Student: The target is a pyridoxamine 5'-phosphate oxidase N-terminal domain-containing protein from Schleiferilactobacillus: MSKEEIDLNQESGGQAPVDTIGQAEQLLKEATVMQFSTIDKRGFPNIVALTPLKLERSLKQVLFYTDRDTTTVHNIVESSKVSIYCFNERHHCSVGLQGYAGLVSRSEIQKSYVNDLTKYQKSLNYKHPVFLRFTTIFVKVRYQDNVTFQKLLN

The starting design is a 91-residue minibinder: LARLRARAERLARRFEAQGDDYLALFYLQMARARSRRDLEDRLREQRDQVRDMSGPERARFDRLAAAVERDDLEALAELGRFIRDLIASQR

Backbone model:
């Protein structure tokens, strides 16, 4: 304690409560894949791994690239309710998002969306390529022993 | 409700042929409403996907949605385009 005693911030470490929302934002920013859950016609969850775009990514929304003919897009026709999950095992941090997914209109698709695709995504040669927009309503963050649940207002 | 669903199905096919994936999906979702309550829920889900609306924009959305809930077929066509254009303007 001799060195640290010179620093009179013991009562705190000076720290405010853990910034679980900031941790969630960082985890989402760094994620290279997200678990994307839709509801199928039978009412069961269908989960796939999707690569999110970096562009326009936040706790409020995430863009994805896929094929219109996938089960994921078919399920969104029946119900737009979607859950997204990602976690970082090393940091014991996870983020669950609940919200809605829809297709991006062709008129809204910008060059920046296409330029944000990875080389792998560009090589997939989807027959009917589409972009999905996920819009977040609820956020659940677990960081170490802390859990935060928040409804995002529009 | 049956007439609204039939119109939504036709609109979905038209916009799919035109390559407007947003409107094709929007009208397919309306065509799949199983009841008035389900239609209301689907319209609320569409409302929740629009990030920010001004007071006038919110009032227009609510007016059009209420008309759609009463089988107003012209309101159905207008609402889809309104939402698409609103989302595009916020980008």

Where do they meet?

Tutor: The binder's second helix lies against the target's Ile76, Val77, Glu78 and Leu103. Its third helix reaches the target's Ser80 and Tyr100, and its C-terminus approaches the target's Glu108. All structures and binding effects here are computed, and none has been tested experimentally.

Student: Is R42G/E45Y/Q49N/I87T something I'd regret ordering?

Tutor: Probably; predicted binding gets much worse. In the starting design, Arg42 hydrogen-bonds to the backbone of target Glu78, Glu45 bonds to target Ser80, and both Glu45 and Gln49 rest against target Tyr100. Binder Ile87 only grazes the target. The mutant has no reliable placement, and the four substitutions can't be separated.

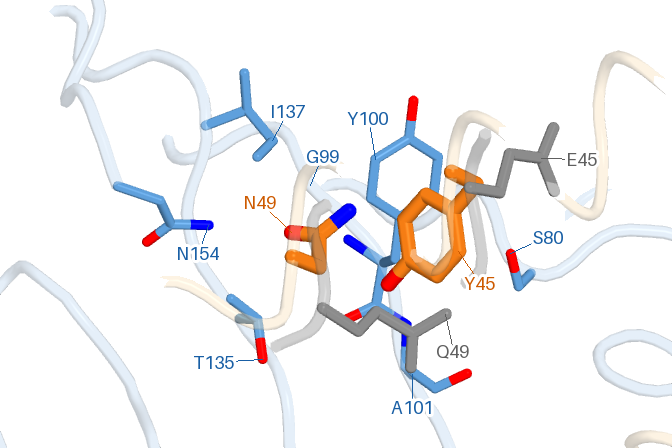
E45Y and Q49N, overlaid on the starting pose near target Ser80 and Tyr100, with old side chains gray, new ones orange and target residues blue. Here and below, any dashes link polar atoms that lie close in one sampled model; some don't hold up in repeat predictions, and the text doesn't count them.

Student: R32H: keep or toss?

Tutor: Keep; predicted binding improves. Arg32, on the binder's second helix, touches target Val77 and forms a salt bridge with target Glu78. His32 lies against both and hydrogen-bonds to Glu78. The compact ring may fit more snugly while still offering a polar partner. This becomes the parent, the design that new mutants are built on and compared with.

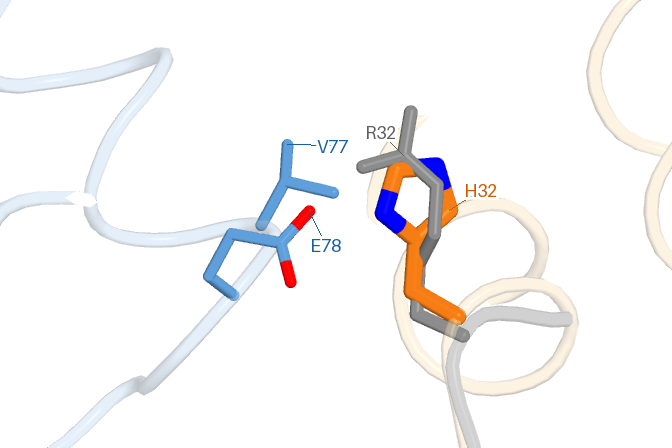
R32H beside target Val77 and Glu78.

Student: How does R42S change affinity for the target?

Tutor: It is predicted to lower it sharply. The parent's Arg42, on the third helix, hydrogen-bonds to the backbone of target Val77 and Glu78. Serine is probably too short to reach, and the binder's position becomes uncertain.

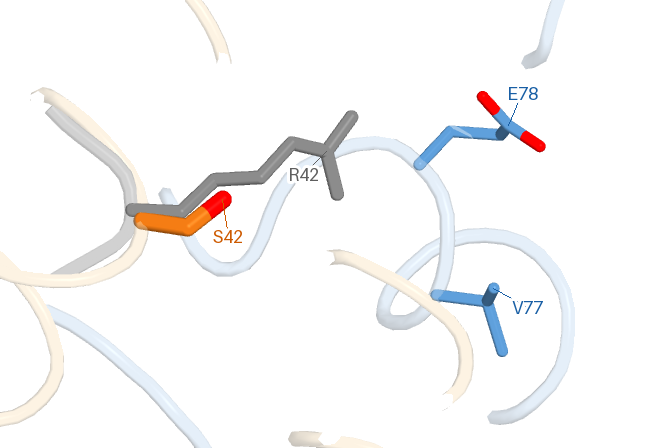
R42S, overlaid on the parent's pose beside target Val77 and Glu78.

Student: Would I regret ordering E45M?

Tutor: Probably; modelled binding is far weaker, with no dependable pose. Methionine could plausibly cover target Tyr100 as binder Glu45 does, but it is a poor substitute for a carboxylate hydrogen-bonding to target Ser80. That polar link seems to matter.

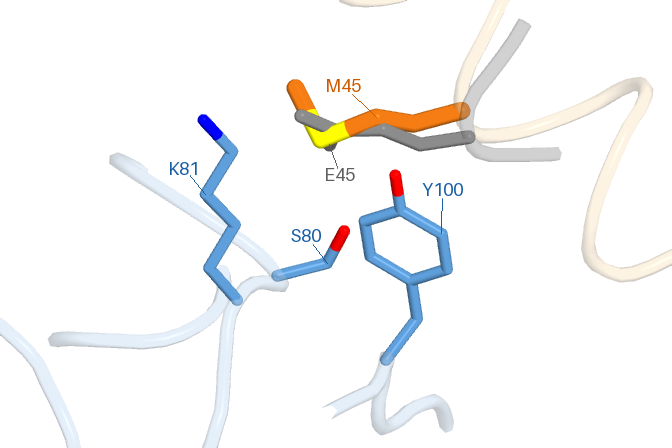
E45M near target Ser80, Lys81 and Tyr100.

Student: R34K/D41E/D48F/I87L: keep or toss?

Tutor: Keep; computed binding improves. Binder Arg34 and Asp41 have no stable target contacts, whereas Lys34 forms a salt bridge with target Glu78, and the longer Glu41 forms one with target Lys81. Phe48 extends Asp48's contact with target Tyr100 to Ile137 and Asn154, a largely nonpolar patch suited to a ring. Leu87 settles against target Glu108, which Ile87 only brushes.

Elsewhere, a few contacts shift, and binder Glu16 loses its salt bridge to target Arg68. No single substitution can take the credit, and all four enter the parent.

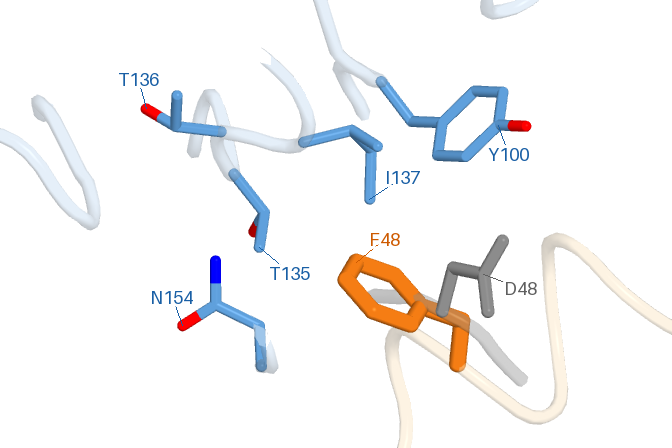
D48F among target Tyr100, Thr135, Ile137 and Asn154.

Student: What does L28F/K34R/E41I/E45A do to affinity?

Tutor: It is expected to fall steeply. Phe28 touches target Val77 as Leu28 does, but Arg34 and Ile41 lose the salt bridges to target Glu78 and Lys81. Ala45 still meets target Tyr100 but cannot bond to Ser80. Those three lost polar links are a likely cause, in unknown shares.

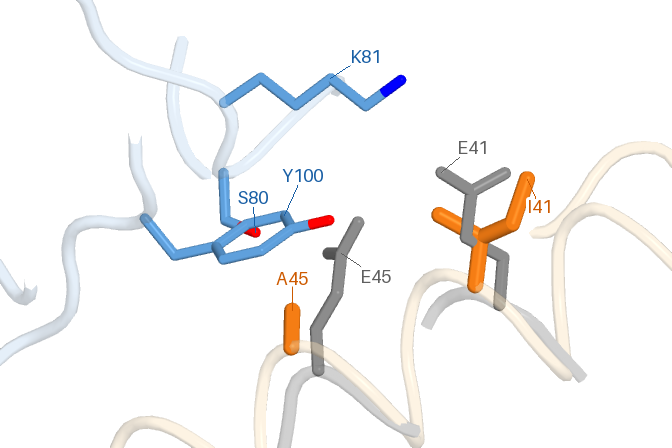
E45A and E41I near target Ser80, Lys81 and Tyr100.

Student: Is H32L an order I'd regret?

Tutor: Probably; predicted binding gets much worse, and the mutant finds no convincing placement. Leucine could suit target Val77, but it cannot replace His32's hydrogen bond to target Glu78. Since arginine also engages that carboxylate, I infer that this position needs a polar partner for it.

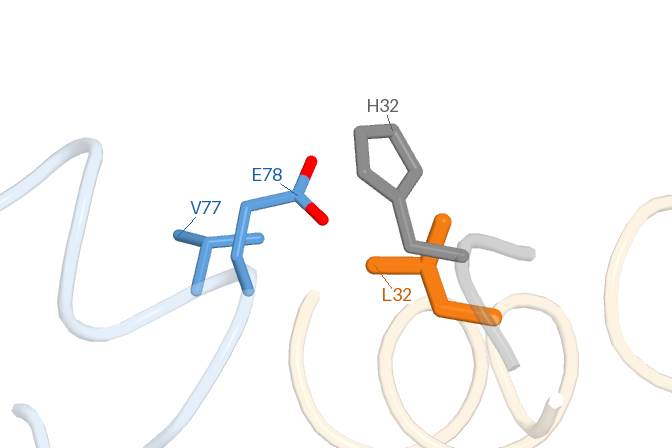
H32L beside target Val77 and Glu78.

Student: Keep or toss A67G?

Tutor: Keep; modelled binding improves, so it joins the parent. Position 67, on the binder's fourth helix, has no lasting target contact as either residue. Elsewhere, binder Gln49 picks up contact with target Tyr100 and a hydrogen bond to the backbone of target Gly102. Removing a methyl group might let the helices settle differently, but that is speculation.

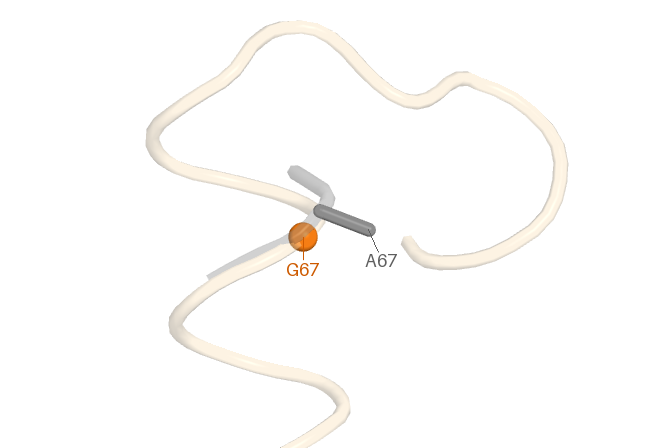
A67G, with no target residue close enough to draw.

Student: How does G19F/D20L/K34Y/E41D affect affinity?

Tutor: The prediction is a large drop, with no trustworthy pose. In the parent, the backbone of loop residue Gly19 hydrogen-bonds to target Arg106, which Asp20 just skims. Bulky replacements could distort that loop. Tyr34 also lacks the charge to pair with target Glu78, and Asp41 may fall short of target Lys81. Any of these could contribute.

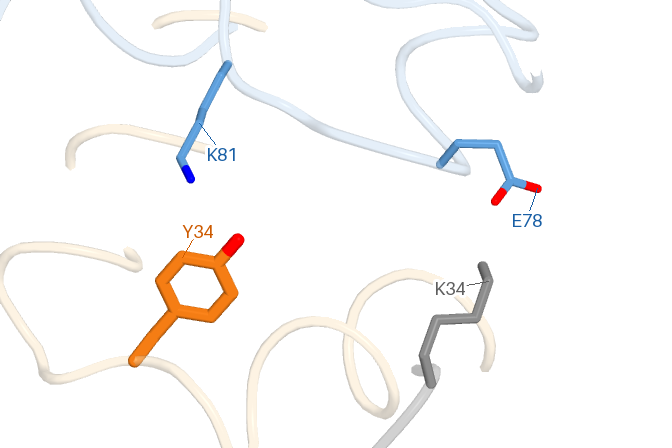
K34Y, overlaid on the parent's pose near target Glu78 and Lys81.

Student: Would I be sorry to order Q29T/R42N/F48L/R91M?

Tutor: Probably; computed binding is far worse and the placement unresolved. The parent's Gln29 bonds to the backbone of target Ile76, and Arg42 to that of Val77 and Glu78. Shorter side chains may miss both. Leu48 offers less surface than Phe48 to the target's Tyr100 patch, and Met91 replaces an arginine lying against target Ser107 and Glu108. Given R42S, position 42 is a suspect, though it isn't isolated here.

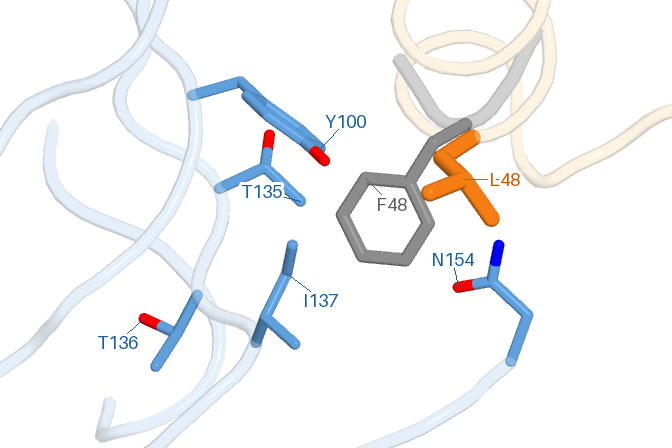
F48L, overlaid on the parent's pose among target Tyr100, Thr135, Ile137 and Asn154.

Student: L25V/L28T/K34F/L87F: keep or toss?

Tutor: Toss; predicted binding worsens greatly, and no clear pose emerges. Binder Leu25 and Leu28 cover target Val77, with Leu25 also reaching Leu103. Smaller, beta-branched residues may leave gaps and weaken the helix. Phe34 removes the charge facing target Glu78, while Phe87 adds bulk where Leu87 meets target Glu108. The blame can't be apportioned.

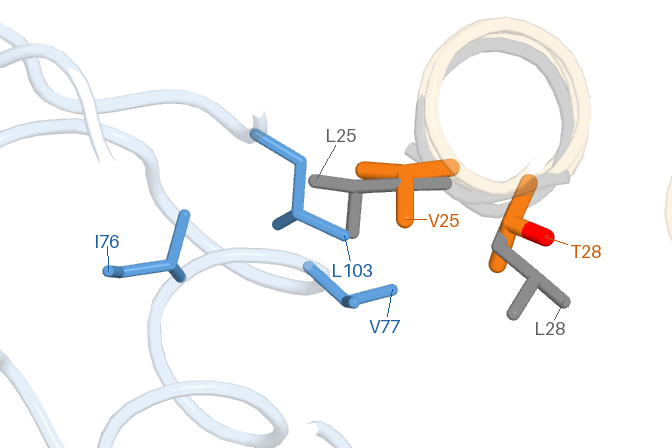
L25V and L28T near target Ile76, Val77 and Leu103.

Student: How does F15W change affinity?

Tutor: It lowers predicted affinity substantially. Neither ring, on the binder's first helix, makes a persistent target contact. Binder Leu87 does lose touch with target Glu108, so the larger ring may disturb the fold, but the contacts hardly explain so large a drop.

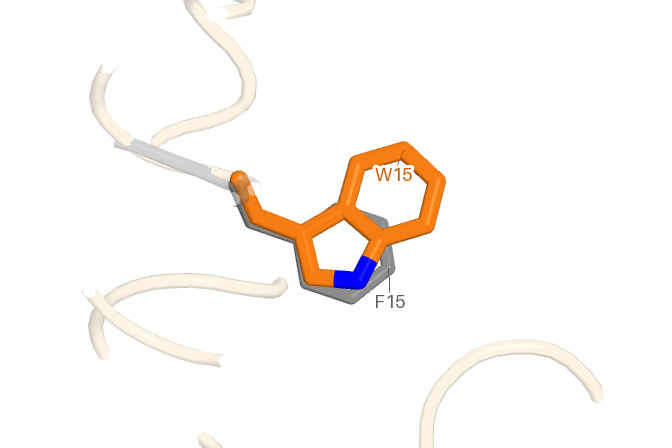
F15W, with no target residue within drawing range.

Student: Is A24V something I'd regret ordering?

Tutor: Probably; expected binding is much poorer. Position 24 is on the binder's second helix, but neither residue steadily touches the target. Binder Leu25 gains contact with target Gly102, while binder Tyr22 loses target Leu103 and binder Leu87 loses target Glu108. Valine's extra bulk may nudge the helices out of alignment.

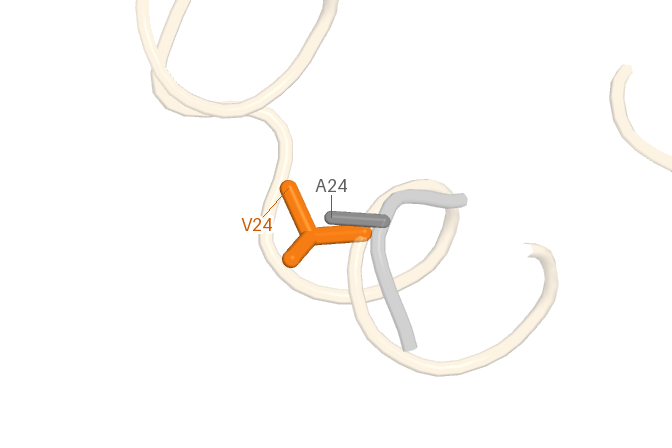
A24V, with no target residue near enough to show.

Student: Keep or toss Q29Y/H32F/R42E/A88M?

Tutor: Toss; modelled binding falls a long way, leaving the pose in doubt. Tyr29 may be unable to reproduce Gln29's bond to the backbone of target Ile76, and Phe32 cannot hydrogen-bond to target Glu78. Glu42 swaps a hydrogen-bond donor for a negative charge near that same acid. Binder Ala88 only just reaches target Ser107, so methionine's effect there is unclear. The result agrees with the single mutants at 32 and 42 without singling out either.

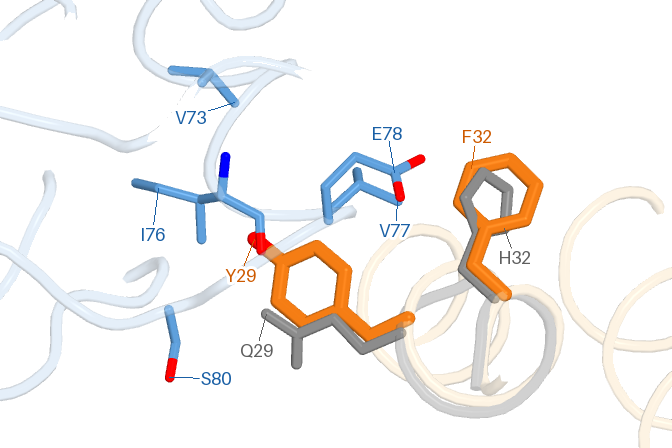
H32F and Q29Y, overlaid on the parent's pose near target Ile76, Val77 and Glu78.

Student: And the effect of Y22S/K34L/L87F/R91A on affinity?

Tutor: A large predicted loss, again without a credible placement. Ser22 and Ala91 remove most of the side chains that meet target Leu103 and Ser105, and Ser107 and Glu108, respectively. Leu34 cannot form the salt bridge to target Glu78, and Phe87 may crowd target Glu108. Their separate effects are unknown.

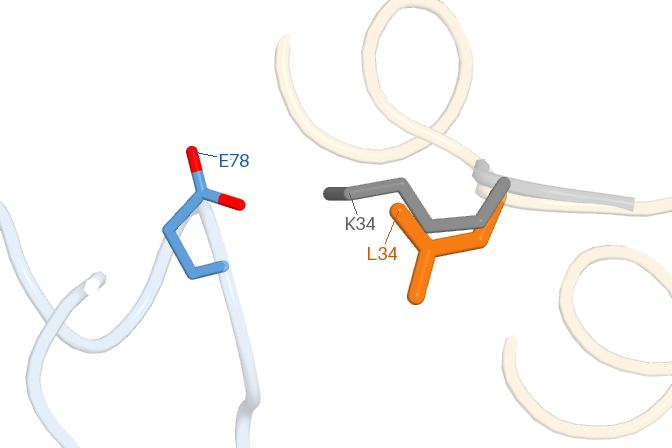
K34L, overlaid on the parent's pose beside target Glu78.

Student: Which design comes out best?

Tutor: The one carrying R32H/R34K/D41E/D48F/A67G/I87L, which has a confidently modelled interface and far better predicted binding than the start: LARLRARAERLARRFEAQGDDYLALFYLQMAHAKSRRDLEERLREQRFQVRDMSGPERARFDRLAAGVERDDLEALAELGRFIRDLLASQR

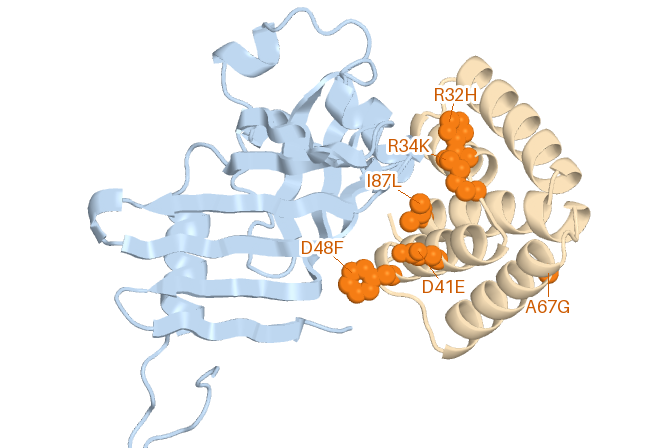
The final complex, with the target pale blue, the binder pale orange and side chains that differ from the start as orange spheres.

Student: So what does this target want from a binder?

Tutor: The predictions favor precise polar contacts along the target's Ile76 to Lys81 stretch. Single substitutions give the clearest support to binder His32 facing target Glu78, Arg42 reaching the neighboring backbone, and Glu45 bonding to target Ser80. Lys34 and Glu41 add salt bridges to target Glu78 and Lys81, though their benefit is seen only in combination.

The favored design also sets binder Tyr22, Leu25 and Leu28 over target Leu103 and Val77, Phe48 against target Tyr100 and Ile137, and Leu87 beside target Glu108. Binder Gly19, Gln29 and Gln49 add hydrogen bonds, with Gly67 apparently helping indirectly.

The predictions argue against nonpolar replacements at binder positions 32 and 45, a short side chain at 42, and extra bulk at 15 or 24, even though those last two make no steady contact with the target.